The target is a bacterial HMA domain-containing protein.

Target sequence: MAEITFLVEGIVCTGCAMDMENIMLEMDGVEEATVNFKDGIFSITYDPGEIEVKNIIKKVKNLGFKTKIFTEQS

Starting minibinder sequence: HHHLSEAERAADERELARLYRLMFDLQMIKHYLRDLADAQGASPEIRRAQEITRLELRETVRQIKEVRRRLA

Co-folded model of the target and the binder:
Amino acid sequence: MAEITFLVEGIVCTGCAMDMENIMLEMDGVEEATVNFKDGIFSITYDPGEIEVKNIIKKVKNLGFKTKIFTEQS
Amino acid sequence: HHHLSEAERAADERELARLYRLMFDLQMIKHYLRDLADAQGASPEIRRAQEITRLELRETVRQIKEVRRRLA
């Protein structure tokens, strides 16, 4: 399993966060998706054997929020 | 690739509805537990509940996809 993290702006409630999570979870190969709208972090866990990361990135950008990729873990 | 009977298909559709309701509830719990941890600190009990919820949500999503594959 691999993980990709995005910084996202404009998410203001739990319902909006869950909508974004559900859109990603419907994709084959996506196992976990979590939006923390208070810090703007969207984390997605996926199987790189089932889905290419470029398709995840494209889907997130098409959600209509300002996004950029953030993969640093400390 | 499965040829389901009408009864098997109806049962899978009911199971899918149950699984989506469970997924919604687990997502609500996930967000609630994060808010609770932010407000009170992430006690060992809260951390355990978060881990259980995460694992159950992942399994629920896996089951949803399996049922959808059978219905496709």

Every structure here is predicted, and every statement about binding is computed from those structures rather than measured.

Candidate 1: How does R54→Q/R68→H, in the binder's second helix, compare with the starting design?

Result: Predicted binding is much weaker. R54 and R68 originally form salt bridges with target E32 and E26, respectively. The candidate cannot be placed reliably on the target, plausibly because it gives up two positive charges facing an acidic surface.

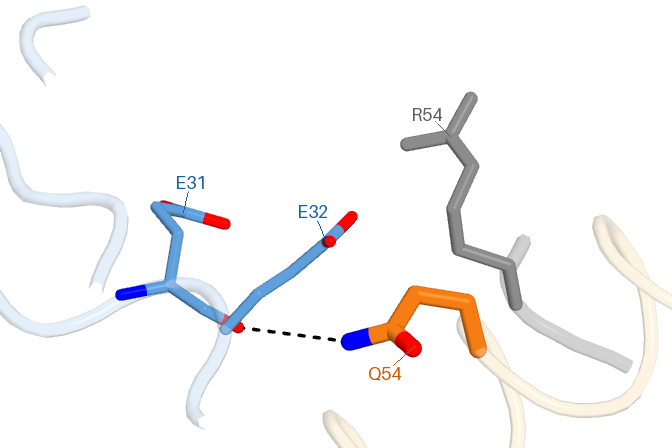
R54→Q near target E31 and E32, with the old side chain gray, the new one orange and target residues blue. Dashes in these pictures mark polar contacts in a single prediction; some don't hold up in repeat predictions, and the text doesn't count them.

Candidate 2: What does K30→N/K65→D, one mutation in each binder helix, do to the starting design?

Result: It greatly weakens predicted binding. K30 pairs with target E21 and hydrogen-bonds to T34 and the A33 backbone, while K65 bonds to the target backbone at L25, M27 and V30. The new contacts are uncertain, but aspartate cannot donate such bonds to carbonyl oxygens.

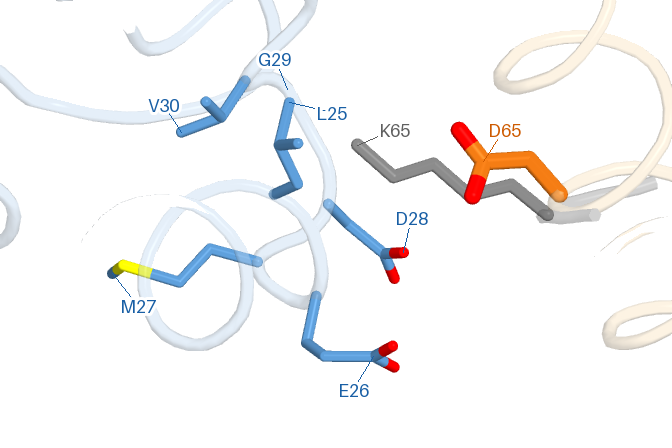
K65→D, overlaid on the earlier pose, beside target L25 through V30.

Candidate 3: What follows from Q27→R/K30→W in the binder's first helix?

Result: Predicted binding is far weaker, with no dependable pose. Q27 rests against target M18 and hydrogen-bonds to E21 and N22. Two larger side chains may disrupt the polar network that Q27 and K30 share around target E21.

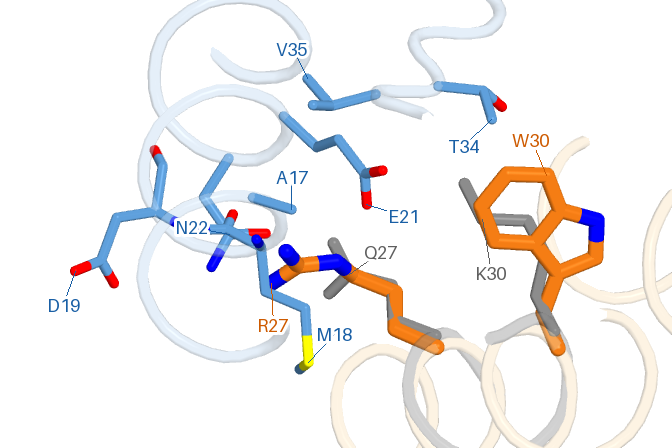
Q27→R/K30→W, overlaid on the earlier pose, near target M18, E21, N22 and T34.

Candidate 4: How does the binder fare with Y20→R/R48→I?

Result: Predicted binding is weaker. First-helix position 20 trades a hydrogen bond and packing with target E26 for a salt bridge, while second-helix position 48 has no lasting contact either way. Binder M23, Q27 and H31 gain packing, but R58 loses its salt bridge and packing with target E32, which may outweigh those gains.

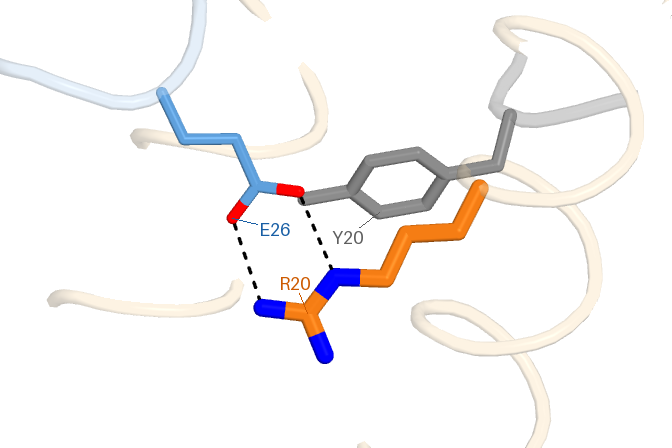
Y20→R beside target E26.

Candidate 5: What is the effect of M28→F/R68→Y?

Result: Predicted binding weakens sharply, and the pose is unresolved. Binder M28 lies against target M18, and R68 holds both the side chain and backbone of target E26. Tyrosine cannot keep that salt bridge, and phenylalanine may fit less readily than flexible methionine.

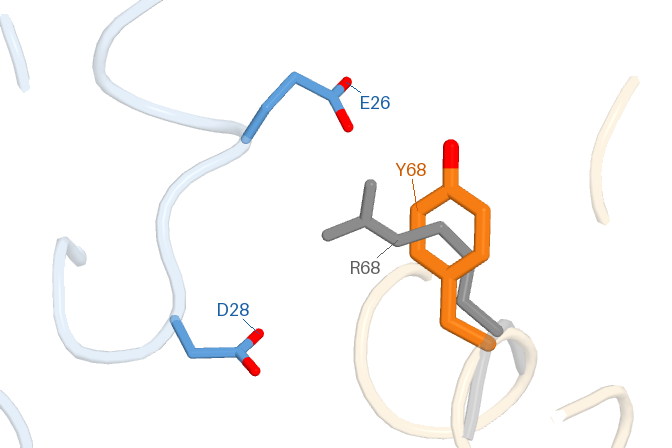
R68→Y, overlaid on the earlier pose, near target E26 and D28.

Candidate 6: What happens with Q27→E/K65→H?

Result: Predicted binding is much weaker. No trustworthy pose shows whether histidine keeps the backbone bonds of binder K65. Glutamate puts a negative charge where Q27 bonds to target E21, so repulsion is a reasonable suspect.

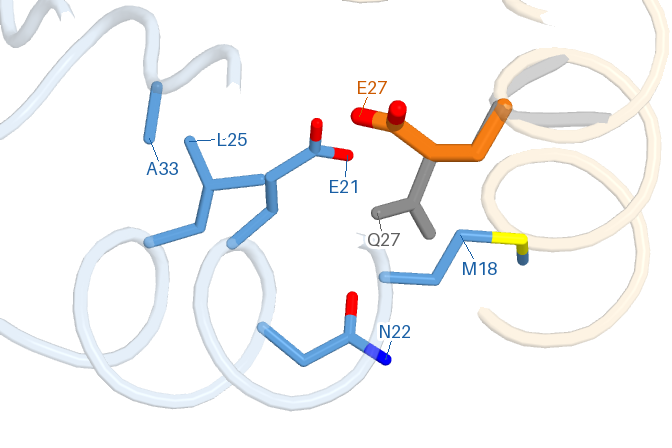
Q27→E, overlaid on the earlier pose, near target M18, E21 and N22.

Candidate 7: How does F24→M/K65→G affect the binder?

Result: It leaves predicted binding far weaker and the placement uncertain. The binder loses the ring that lies against target M18, along with the lysine that reaches the target backbone. Glycine may also loosen the second helix.

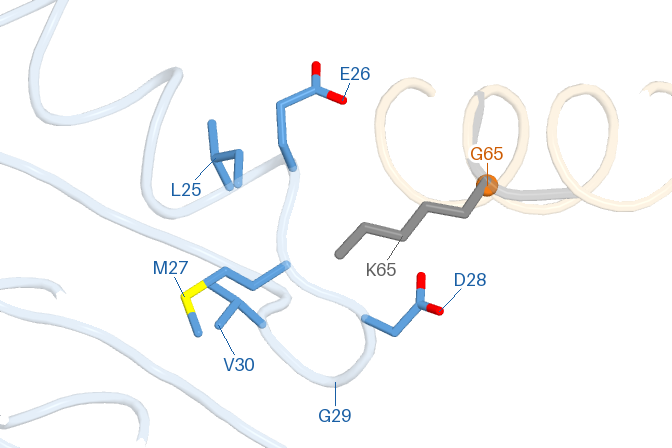
K65→G, overlaid on the earlier pose, beside target L25 through V30.

Candidate 8: What comes of K30→N/V61→W?

Result: Much weaker binding is predicted, without a reliable pose. Asparagine cannot reproduce the salt bridge to target E21, and tryptophan may be too large for the spot where binder V61 meets target L25.

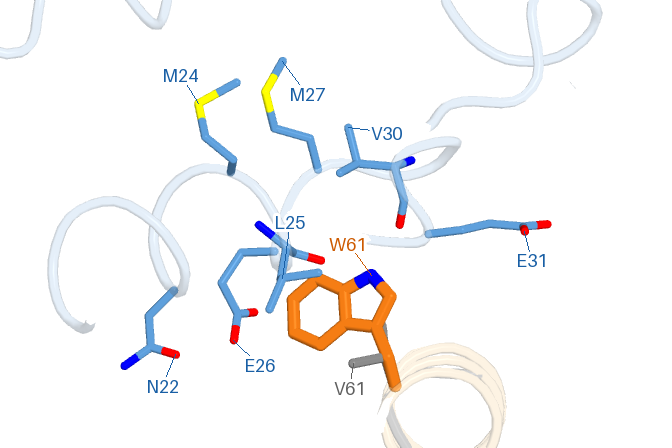
V61→W, overlaid on the earlier pose, near target L25, V30 and E31.

Candidate 9: How does H31→Y/V61→M compare?

Result: Predicted binding is far weaker. Binder H31 nestles against target T14 and M18 and hydrogen-bonds to E21, while V61 touches target L25. Both replacements are larger, so crowding is possible, though their contacts cannot be established.

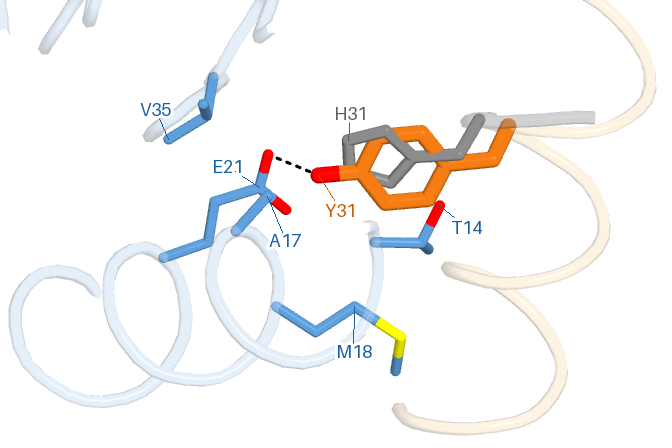
H31→Y among target T14, A17, M18, E21 and V35.

Candidate 10: What does K30→D/R54→K do?

Result: It weakens predicted binding greatly and leaves no convincing pose. Aspartate would face target E21 with a like charge in place of a salt bridge. Lysine stays positive at binder position 54 but may not match arginine's fit against target E32.

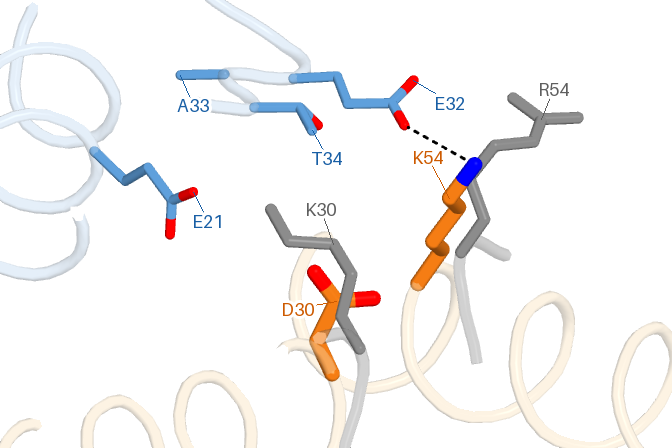
K30→D/R54→K with target E21, E32, A33 and T34.

Candidate 11: What happens with M23→R/K65→H?

Result: Predicted binding is stronger, and this becomes the best design so far. In the first helix, M23 only grazes target N22 and L25, whereas R23 lies against N22 and hydrogen-bonds to it. H65 keeps the bonds to the target backbone at L25 and V30, loses that to M27, and adds packing with E26 and a hydrogen bond to D28.

Either mutation could supply the gain, and both carry forward. Since H65 is tolerated here, Q27→E looks the likelier problem in candidate 6.

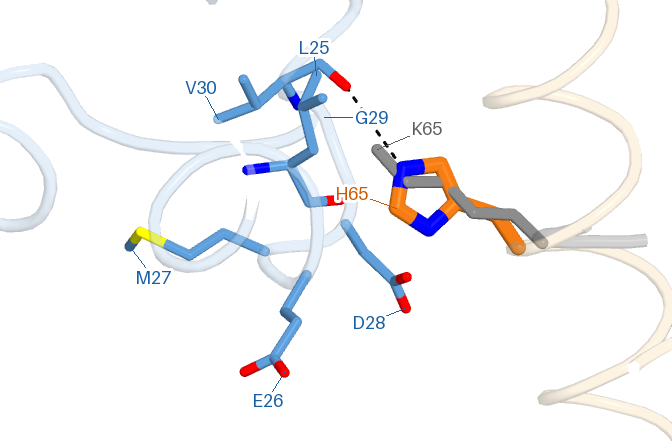
K65→H beside target L25 through V30.

Candidate 12: How does Q27→F/K30→T change the best design so far?

Result: Predicted binding becomes much weaker, with no settled pose. Phenylalanine cannot make the hydrogen bonds to target E21 and N22, and threonine lacks lysine's reach and charge, so the polar network probably breaks down.

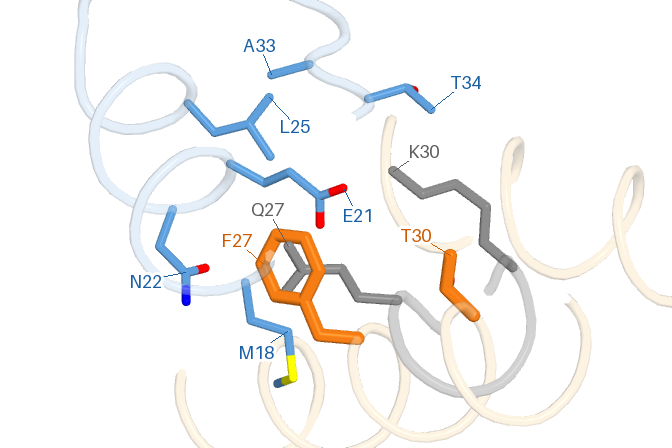
Q27→F/K30→T near target M18, E21, N22 and T34.

Candidate 13: What is the effect of R23→L/R58→V?

Result: Far weaker binding is predicted. Binder L23 loses the hydrogen bond to target N22 and merely brushes that surface. V58 still touches target E31 and E32 but forms no salt bridge, and binder H65 loses its bond to the target V30 backbone. Packing alone seems a poor substitute for these polar contacts.

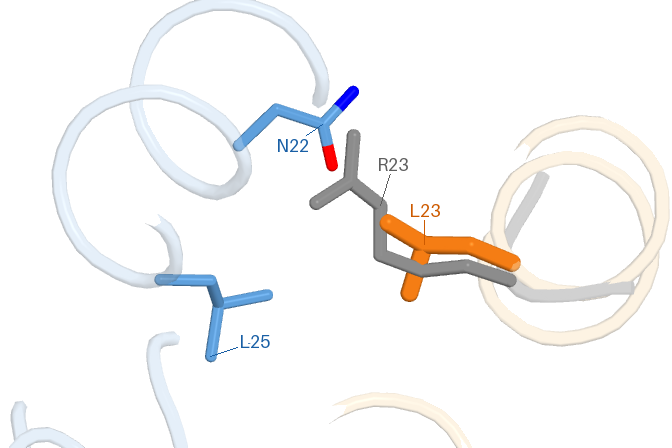
R23→L beside target N22 and L25.

Candidate 14: What about R23→L/R62→F?

Result: Predicted binding is again much weaker. The hydrogen bond to target N22 disappears, and second-helix position 62 goes from a salt bridge with target E31 to no persistent contact. The shared R23→L is a suspect, but both candidates also sacrifice a salt bridge.

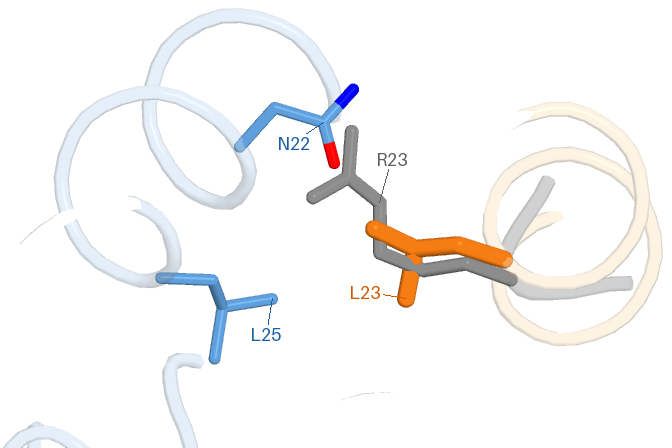
R23→L with target N22 and L25.

Candidate 15: How does the binder fare with Q27→V/R69→Y?

Result: Its predicted binding is far weaker and its placement unclear. Valine cannot hydrogen-bond to target E21 and N22 as glutamine does. Near the end of the second helix, tyrosine removes the charge that pairs R69 with target D28 and E50. Either loss could matter.

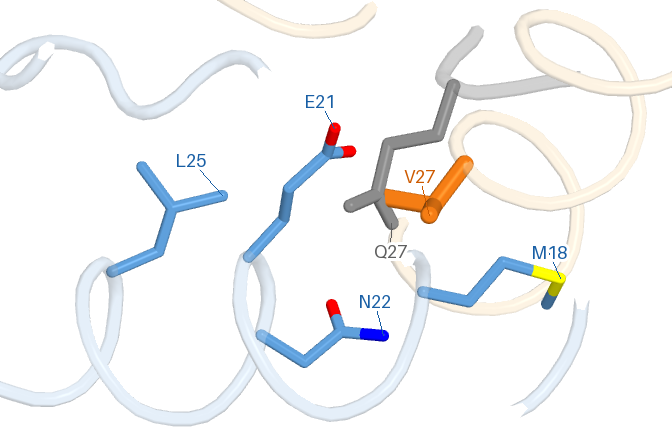
Q27→V among target M18, E21, N22 and L25.

Candidate 16: What follows from Y20→R/R68→K?

Result: Stronger binding is predicted, making this the best design so far, with both mutations carried forward. Binder Y20 has no stable contact in the preceding design, while R20 forms a salt bridge with target E26. K68 keeps the bond that R68 makes to the target E26 backbone and adds a salt bridge.

Concentrating positive charge there probably helps. Y20→R also appears in the weaker candidate 4, so its value may depend on context, or the accompanying mutations may decide both outcomes.

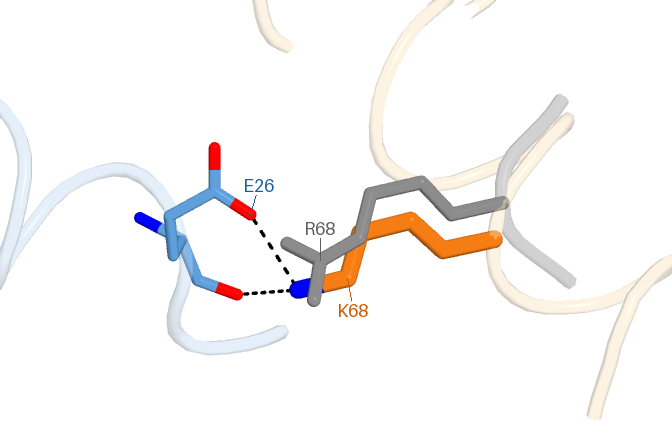
R68→K beside target E26.

Candidate 17: What does Q27→K/H65→K do to this design?

Result: It makes predicted binding much weaker, with no credible pose. Binder H65 bonds to the target backbone at L25 and M27 and leans on D28, but lysine also serves there in the starting design. Suspicion therefore falls on losing Q27, whose amide bonds to both target E21 and N22.

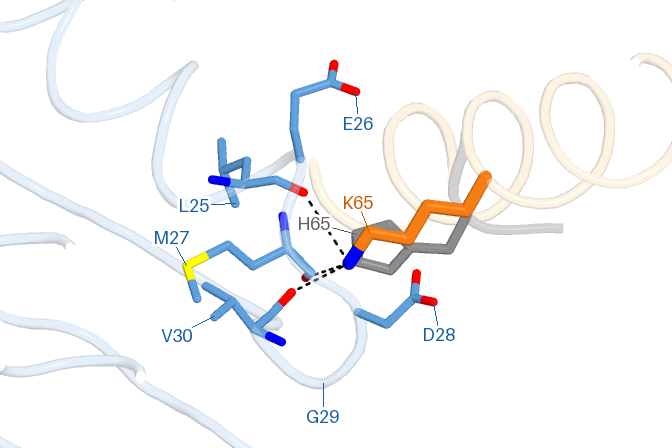
H65→K beside target L25 through V30.

Candidate 18: How does R23→L/K30→S compare with the best design so far?

Result: Predicted binding is weaker. Binder R23 now pairs with target E26 as well as bonding to N22, and leucine exchanges these contacts for packing against target L25. S30 keeps none of lysine's links to target E21, A33 and T34. The new hydrophobic contact apparently cannot cover the losses.

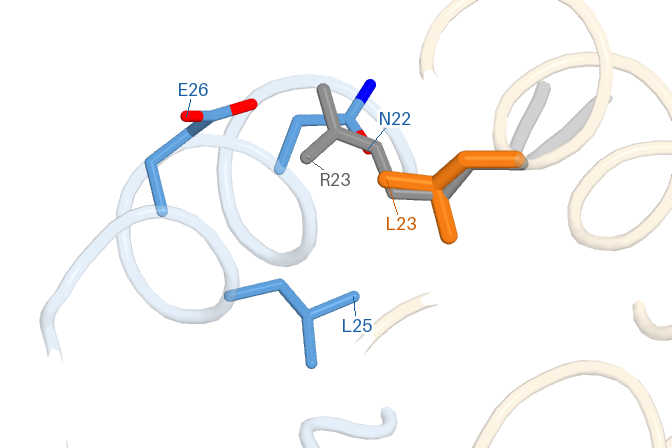
R23→L with target N22, L25 and E26.

Candidate 19: What happens with F24→Y/D38→N in the binder's first helix?

Result: Predicted binding is essentially unchanged, and neither mutation is kept. Tyrosine rests against target M18 as phenylalanine does. Binder position 38 loses its salt bridge to target K38, while R23 gains contact with target L25. That bridge may be dispensable, or small effects may cancel.

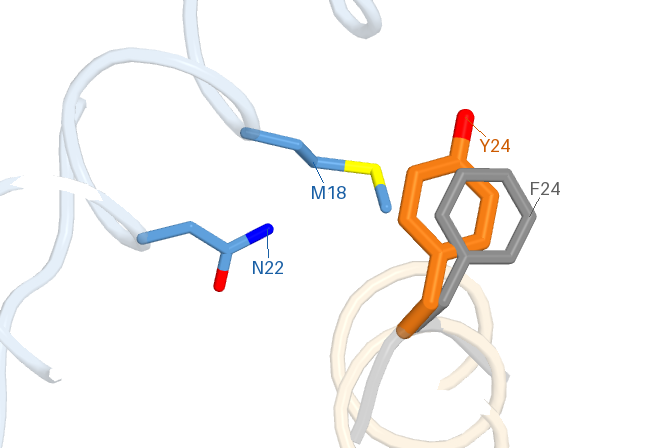
F24→Y beside target M18 and N22.

The best design overall is candidate 16. It carries Y20→R/M23→R/K65→H/R68→K, and its predicted binding is much stronger than that of the starting design.

Final sequence: HHHLSEAERAADERELARLRRLRFDLQMIKHYLRDLADAQGASPEIRRAQEITRLELRETVRQIHEVKRRLA

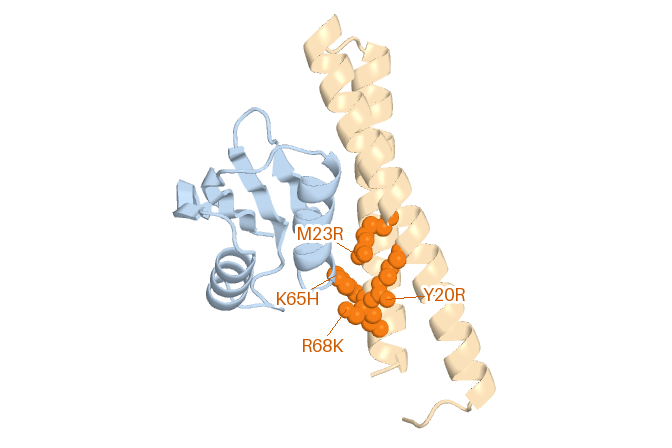
The final complex, with the target pale blue, the binder pale orange and side chains that differ from the start as orange spheres.

The predictions favor a binder that combines a small hydrophobic contact area with well-placed polar and positive side chains, although paired mutations leave each position's role an inference. On the first helix, F24, M28 and H31 gather around target M18, and tyrosine appears acceptable at position 24. Glutamine at 27 and lysine at 30 anchor the network around target E21, and every candidate that replaces either has weaker predicted binding. Arginines at 20 and 23 reach target E26, with R23 also bonding to target N22.

On the second helix, the predictions favor arginines at 54 and 58 for target E32, a compact valine at 61 against target L25, and a hydrogen-bond donor such as histidine at 65 for the target backbone. Lysine at 68 and arginine at 69 complement target E26 and D28. The predictions argue against acidic residues facing target E21, bulkier side chains at binder positions 27, 30, 31 and 61, and trading the binder's positive salt-bridge partners for hydrophobic residues.